# Minibinder design against a MarR-type protein from Actinomycetota

The target is a protein from Actinomycetota containing a MarR-type helix-turn-helix domain. Its site spans helices and neighbouring loops, and a 79-residue minibinder faces it with helices 1 and 2. All structures and binding outcomes here are computed predictions, not measurements.

Target sequence: MGDEADSEPDQRVFLLLQQAAHRLRIWADRRCVDLAGVTTAQTGALFALHDRPMSTQRELAAALGQRESAVTAMVRRLLDADLVSRHPSPDDHRAHLLALTPAGTAALNLVRPMVAEFNTMLKRVLGADGPASLAAALRTLRDTDEFR

Starting binder: SKEKITFDEYVTVLGSFLEKNGPKLSAEEKQQIPVQGAKFFEKNGETVSIEDLAKFLKKKLPHVDKDLLEEFIEMLKNA

Folding the sequences together gives this model.
């Protein structure tokens, strides 16, 4: 039983995952810029603020899985573009809260076709069952305790 | 043709326009079209004159290709 697993070809899953993720990020960045003039990173920040309106920069960074310092320049660019606004906190006058502007909400609506297009491309490239199989495998890797 | 438009209708038409023409515009131009529209609606209410909106956009977006901006304005009128 276990001996038969040793005869399988090395699939280099870790390398392929990194390479595929990089390729998909490049494609997604191009599409987000074409549709709304924002990068994938900026789009992620806009979605995070949509999901949790009125967030501090620290809370936004946590939602993105990043250090606060890693989002500072992006937040400044979103403020300068008027896609995000900054407001004083009602609970702490020294704290500032970030929120989507109407233009920021519009940018999210403009990028929605990218999600549909991506799903269509995944089905075409991987076959009808391929996207579901891949998602199941990726969720298993994300959620397992084996790599703790 | 349509004389007035809401912000939601503006964004819907803009989405169709950018799906067709996005590669012909810079990233800054694509960001600024919804921003300038939002500013106009903030000052003028949730339903605005398309003619007045078109005049404002032409003034605020002078670097956008004139033929492309006119195509967008025509799409607004026909929404």
């Amino acid at each position: 039983m276990g001996d038969e697993a040793d005869s399988e070809p090395d699939q280099r899953v870790f390398l392929l995952l990194q390479q595929a993720a990089h390729r998909l990020r490049i494609w997604a960045d191009r599409r987000c810029v074409d549709l709304a003039g924002v990068t994938t990173a900026q789009t992620g920040a806009l979605f995070a603020l949509h999901d949790r309106p009125m967030s501090t920069q620290r809370e936004l960074a946590a939602a993105l899985g990043q250090r606060e310092s890693a989002v500072t320049a992006m937040v400044r660019r979103l403020l300068d573009a008027d896609l995000v606004s900054r407001h004083p906190s009602p609970d702490d006058h020294r704290a500032h809260l970030l929120a989507l502007t109407p233009a920021g909400t519009a940018a999210l609506n403009l990028v929605r076709p990218m999600v549909a297009e991506f799903n269509t491309m995944l089905k075409r490239v991987l076959g009808a069952d391929g996207p579901a199989s891949l998602a199941a495998a990726l969720r298993t890797l994300r959620d397992t305790d084996e790599f703790r | 043709s349509k004389e007035k438009i809401t912000f939601d209708e503006y964004v819907t038409v803009l989405g169709s326009f950018l799906e067709k023409n996005g590669p012909k515009l810079s990233a800054e131009e694509k960001q600024q079209i919804p921003v300038q529209g939002a500013k106009f609606f903030e000052k003028n209410g949730e339903t605005v004159s398309i003619e007045d909106l078109a005049k404002f956009l032409k003034k605020k977006l002078p670097h956008v290709d004139k033929d492309l901006l006119e195509e967008f304005i025509e799409m607004l009128k026909n929404a």

Each step is compared with the reference, the best design up to that point. Edits are always in the binder.

## Pro102, Asp34 and the Gly37 loop

Step 1 is Phe7Arg, replacing a helix 1 ring that rests on target Pro102. In the computational screen, it is predicted to weaken binding. No reliable bound arrangement emerges. A flexible, charged chain is probably a poor substitute for an aromatic face against proline.

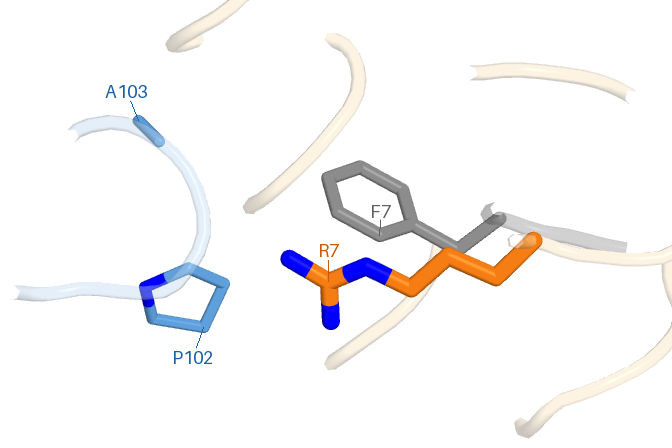
Phe7Arg overlaid on the reference pose near target Pro102 and Ala103, with the old side chain gray, the new one orange and target residues blue. Each close-up shows one of several predicted models, with close polar atoms joined by dashes; the description keeps to bonds found in a majority of the models.

Step 2, Pro23Tyr, changes a helix 1 residue that grazes target Asp34. The edit makes the modelled binder less sticky toward the target. Its placement becomes uncertain, and a bulky ring may have little to offer an exposed carboxylate.

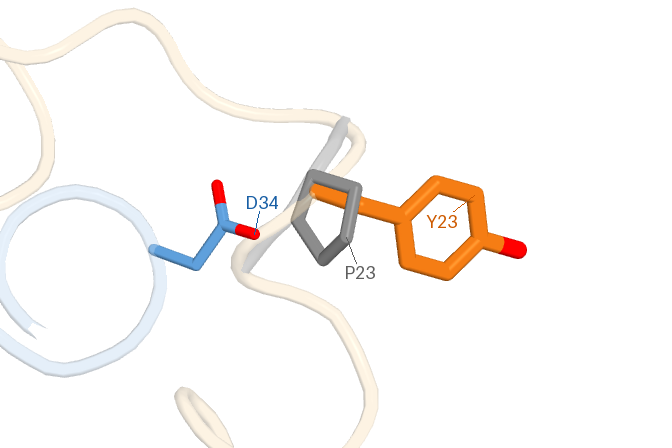
Pro23Tyr overlaid on the reference pose beside target Asp34.

Step 3 is Ala27Glu, in helix 2, where the alanine lies against target Gly37. The predicted outcome is a loss of binding. The model cannot settle on a complex, perhaps because glutamate crowds the loop and brings a negative charge near target Asp34.

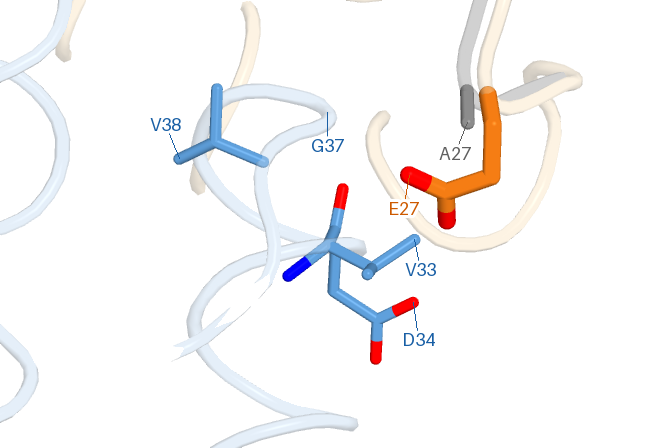
Ala27Glu overlaid on the reference pose near target Val33, Asp34, Gly37 and Val38.

Step 4, Gln31Arg, replaces a glutamine that touches target Gly37 and hydrogen-bonds to its backbone. The binder carrying it is predicted to bind less well than the reference. It has no dependable pose. The longer arginine may be unable to reproduce the amide's hydrogen-bond geometry.

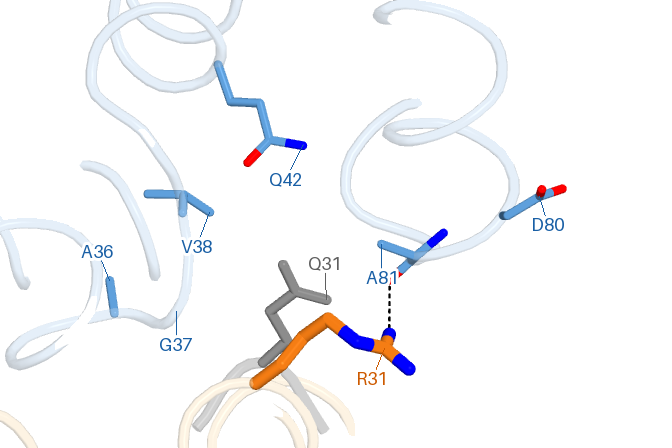
Gln31Arg with target Ala36, Gly37, Val38 and Ala81.

## The binder helices along Ala103, Leu110 and Asp34

Step 5 is Val13Ala, at a helix 1 position with no lasting target contact. The bottom line is poorer predicted binding. The docking is uncertain, and interface contacts do not explain why.

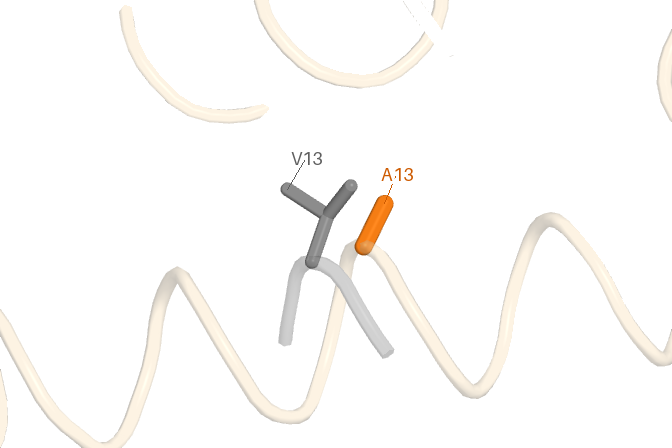
Val13Ala, with no target residue close enough to draw.

Step 6, Ala38Lys, changes a helix 2 residue that brushes target Pro102 and Ala103. With this edit, predicted affinity decreases. No convincing complex forms, possibly because a long, charged side chain fits badly against this nonpolar surface.

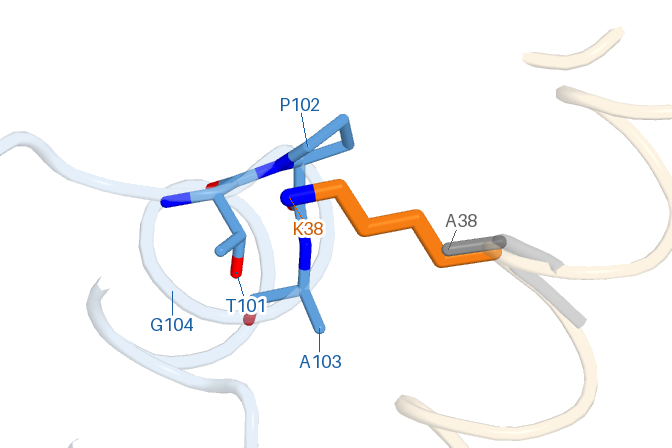
Ala38Lys overlaid on the reference pose near target Thr101, Pro102, Ala103 and Gly104.

Step 7 combines Glu3Lys and Leu18Phe. Binder Glu3 sits in a loop without steady target contact, while Leu18 in helix 1 meets target Leu110. In the screen, the pair is predicted to strengthen binding, and it becomes the reference. Lys3 still has no steady partner, but Phe18 reaches both target Leu35 and Leu110. Wider hydrophobic coverage is a plausible cause, although neither edit is tested alone.

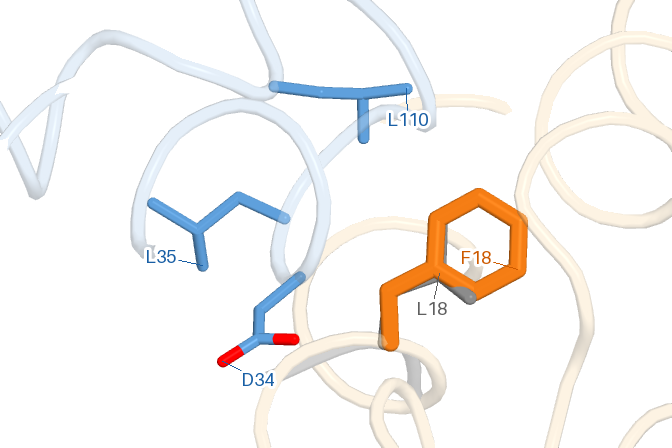
Leu18Phe with target Asp34, Leu35 and Leu110.

Step 8 is Pro23Lys, at a proline that now leans on target Asp34. The edit makes the binder stickier in the model and is carried forward. Lys23 forms a salt bridge with Asp34. Complementary charge, which tyrosine could not supply, likely accounts for the gain.

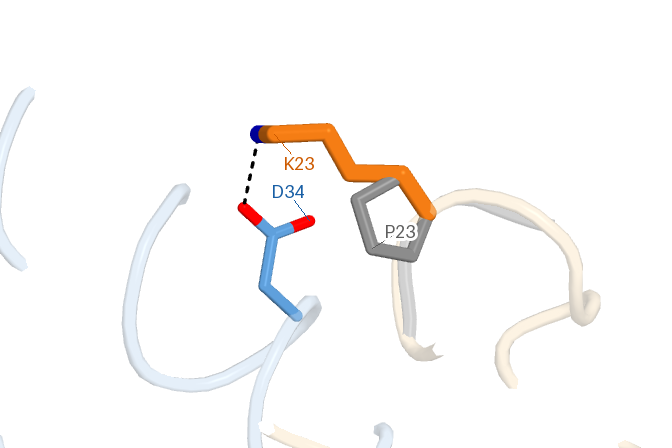
Pro23Lys beside target Asp34.

## Around Pro102, Leu35 and Gly37

Step 9 pairs Phe7Ile with Gln31Met, altering both the ring on target Pro102 and the hydrogen bond to target Gly37. The computed outcome is a large loss of binding. The binder cannot be placed reliably. Isoleucine lacks the flat ring and methionine lacks the amide, so either could be responsible.

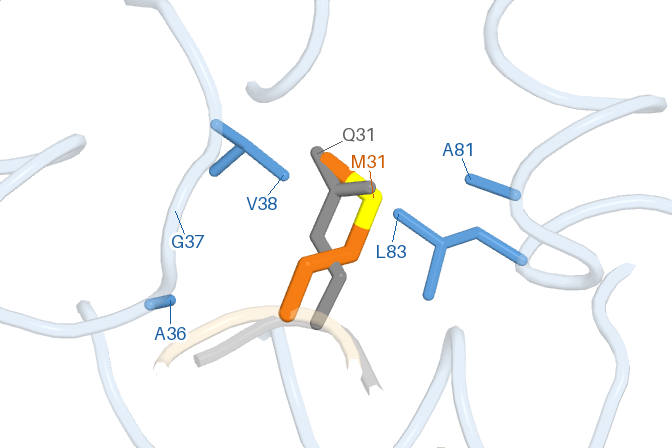
Gln31Met with target Ala36, Gly37, Val38, Ala81 and Leu83.

Step 10 combines Glu19Ala and Glu42Gln. Binder Glu19 in helix 1 lies on target Leu35, and Glu42 in helix 2 skims target Pro102. This variant falls far short of the reference in predicted binding and yields no trustworthy pose. Lost packing on Leu35 or the removal of negative charges may matter, but the effects cannot be separated.

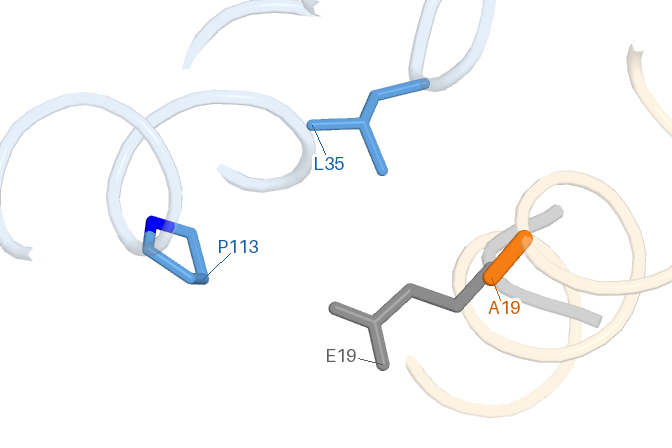
Glu19Ala with target Leu35 and Pro113.

Step 11, Glu42Arg, reverses the charge of that same residue at the edge of target Pro102. The result is much poorer predicted binding. The bound arrangement is unresolved. So slight an original contact does not explain the loss, though both variants that remove this negative charge fare badly.

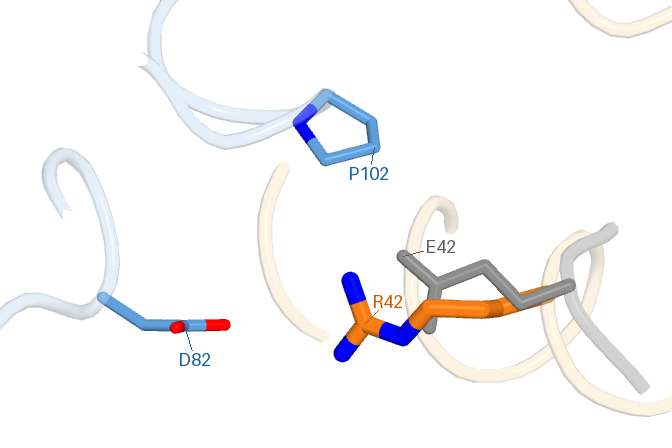
Glu42Arg with target Asp82 and Pro102.

Step 12 joins Phe7Met and Ala27Lys, whose original residues contact target Pro102 and Gly37, respectively. With both edits, affinity is expected to drop sharply. No well-defined complex results. Losing the ring and crowding the loop are both possible causes, consistent with the earlier single edits at these positions.

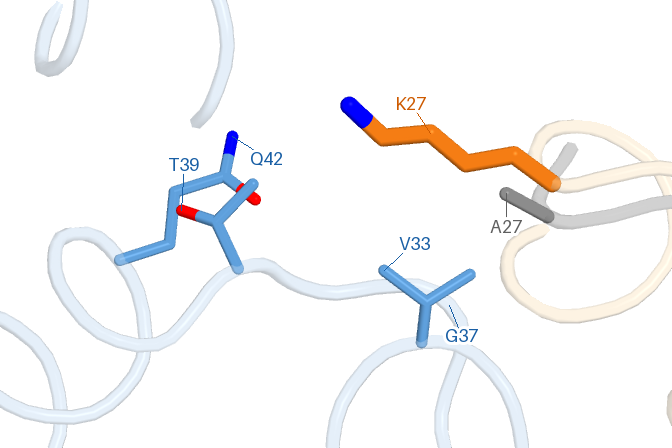
Ala27Lys with target Val33, Gly37, Thr39 and Gln42.

## The Ala36–Gly37 loop and the Pro102 helix

Step 13 is Lys30Val, in helix 2. The lysine hydrogen-bonds to the backbone of target Val33 and lies against Asp34 and Gly37. The screen predicts much stronger binding, making this the new reference.

Val30 nestles against target Ala36 and Gly37, and binder Gln32 gains a hydrogen bond to the backbone of target Ala81. Meanwhile, binder Leu14 leaves target Leu110, Ala27 leaves Gly37, and the Lys23 salt bridge disappears. A compact hydrophobic side chain seems to let the binder settle into a better overall fit, despite the polar contacts it gives up.

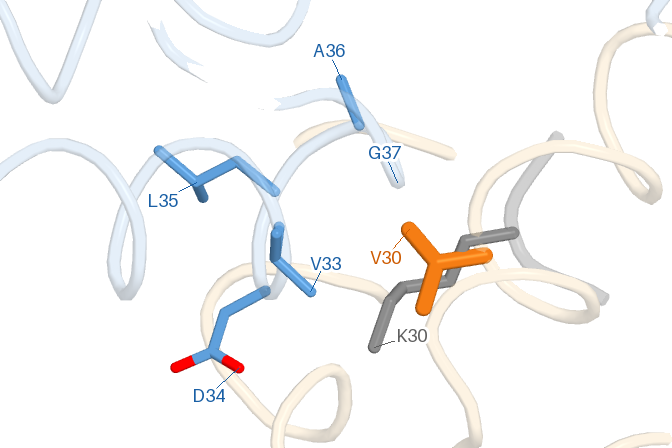
Lys30Val with target Val33, Asp34, Leu35, Ala36 and Gly37.

Step 14, Phe7Leu, again replaces the ring resting on target Pro102. It leaves the modelled binder far less sticky. Leu7 has no steady target contact, and binder Glu19 loses target Leu35, although binder Pro34 picks up target Leu110. Hydrophobicity alone appears insufficient here, and the ring's reach and flat shape probably matter.

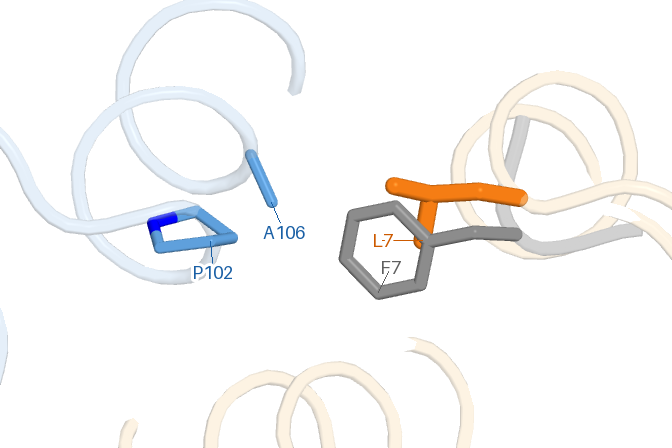
Phe7Leu with target Pro102 and Ala106.

Step 15 is Gln31Leu. The glutamine now touches target Leu83 as well as Gly37, where it keeps its backbone hydrogen bond. The predicted outcome is a large loss of binding. Leu31 retains only Leu83. Binder Gln32 loses its bond to target Ala81 and Val35 leaves target Ala103, while Pro34 meets target Leu110. The amide probably holds helix 2 in register, which would also fit the arginine and methionine results.

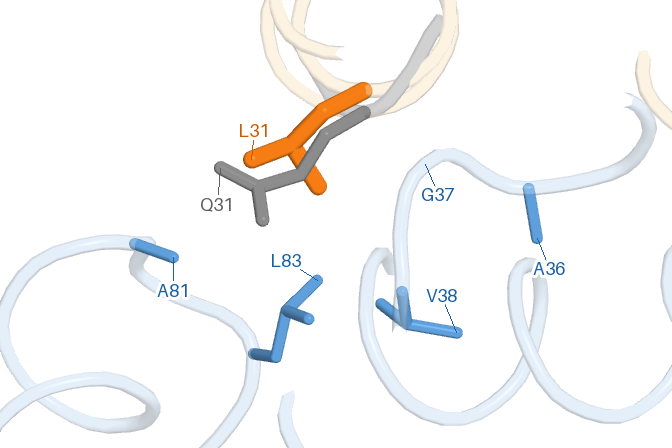
Gln31Leu with target Ala36, Gly37, Val38, Ala81 and Leu83.

Step 16 combines Pro34Val and Ala38Tyr in helix 2. Binder Pro34 lightly touches target Ala103 and Leu110, and Ala38 sits against Ala103. The binder carrying both is predicted to bind far less well than the reference.

Val34 contacts target Ala103, Tyr38 covers Pro102 and Ala103, and binder Ala27 regains Gly37. However, binder Phe7 loses Pro102, Gln31 loses Leu83, and Gln32 loses its bond to Ala81. The added bulk may displace more useful contacts, though neither edit can be singled out.

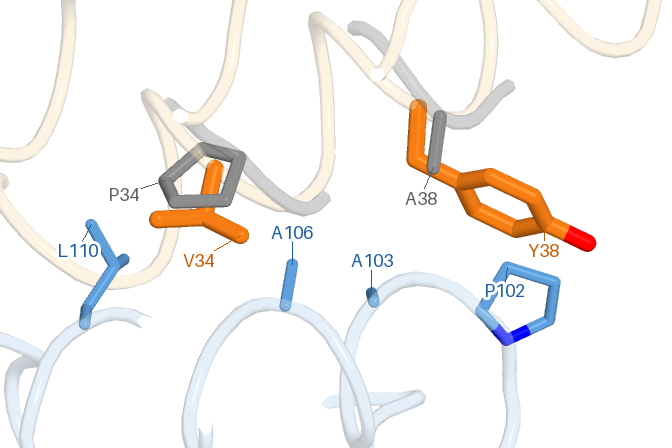
Pro34Val and Ala38Tyr with target Pro102, Ala103, Ala106 and Leu110.

## The whole interface

The best design overall comes from step 13 and carries Glu3Lys, Leu18Phe, Pro23Lys and Lys30Val. It is predicted to bind far better than the starting design, with a confidently modelled interface.

Final binder: SKKKITFDEYVTVLGSFFEKNGKKLSAEEVQQIPVQGAKFFEKNGETVSIEDLAKFLKKKLPHVDKDLLEEFIEMLKNA

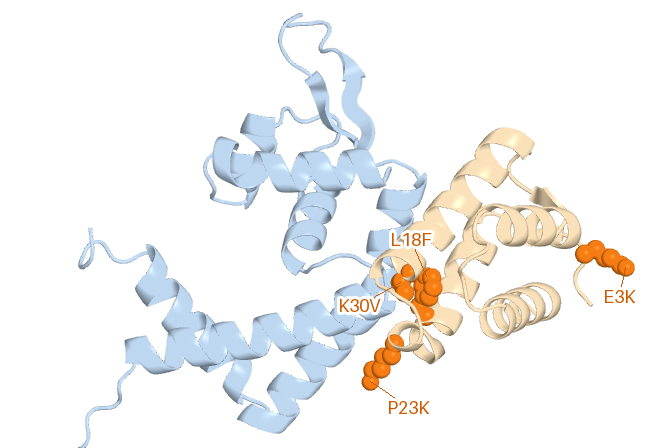
The final complex, with the target pale blue, the binder pale orange and side chains that differ from the start as orange spheres.

On binder helix 1, the predictions favor phenylalanine at position 7 against target Pro102. Binder Val11 covers target Ala106 and Leu110, Phe18 spans Leu35 and Leu110, and Glu19 rests on Leu35. The support for Phe18 comes from a paired edit. Lysine is preferred at position 23, although its salt bridge is absent from the final model.

On helix 2, they favor a compact hydrophobic residue at position 30 against target Ala36 and Gly37, followed by glutamine at 31 to hydrogen-bond to the Gly37 backbone. Binder Gln32 adds a backbone bond at target Ala81, while the small side chains of Val35 and Ala38 fit against target Ala103.

The predictions argue against replacing binder Phe7 or Gln31, putting long or charged side chains at positions 27 and 38, or placing tyrosine at 23. They also favor keeping Val13 and Glu42, even though neither makes a substantial contact with the target.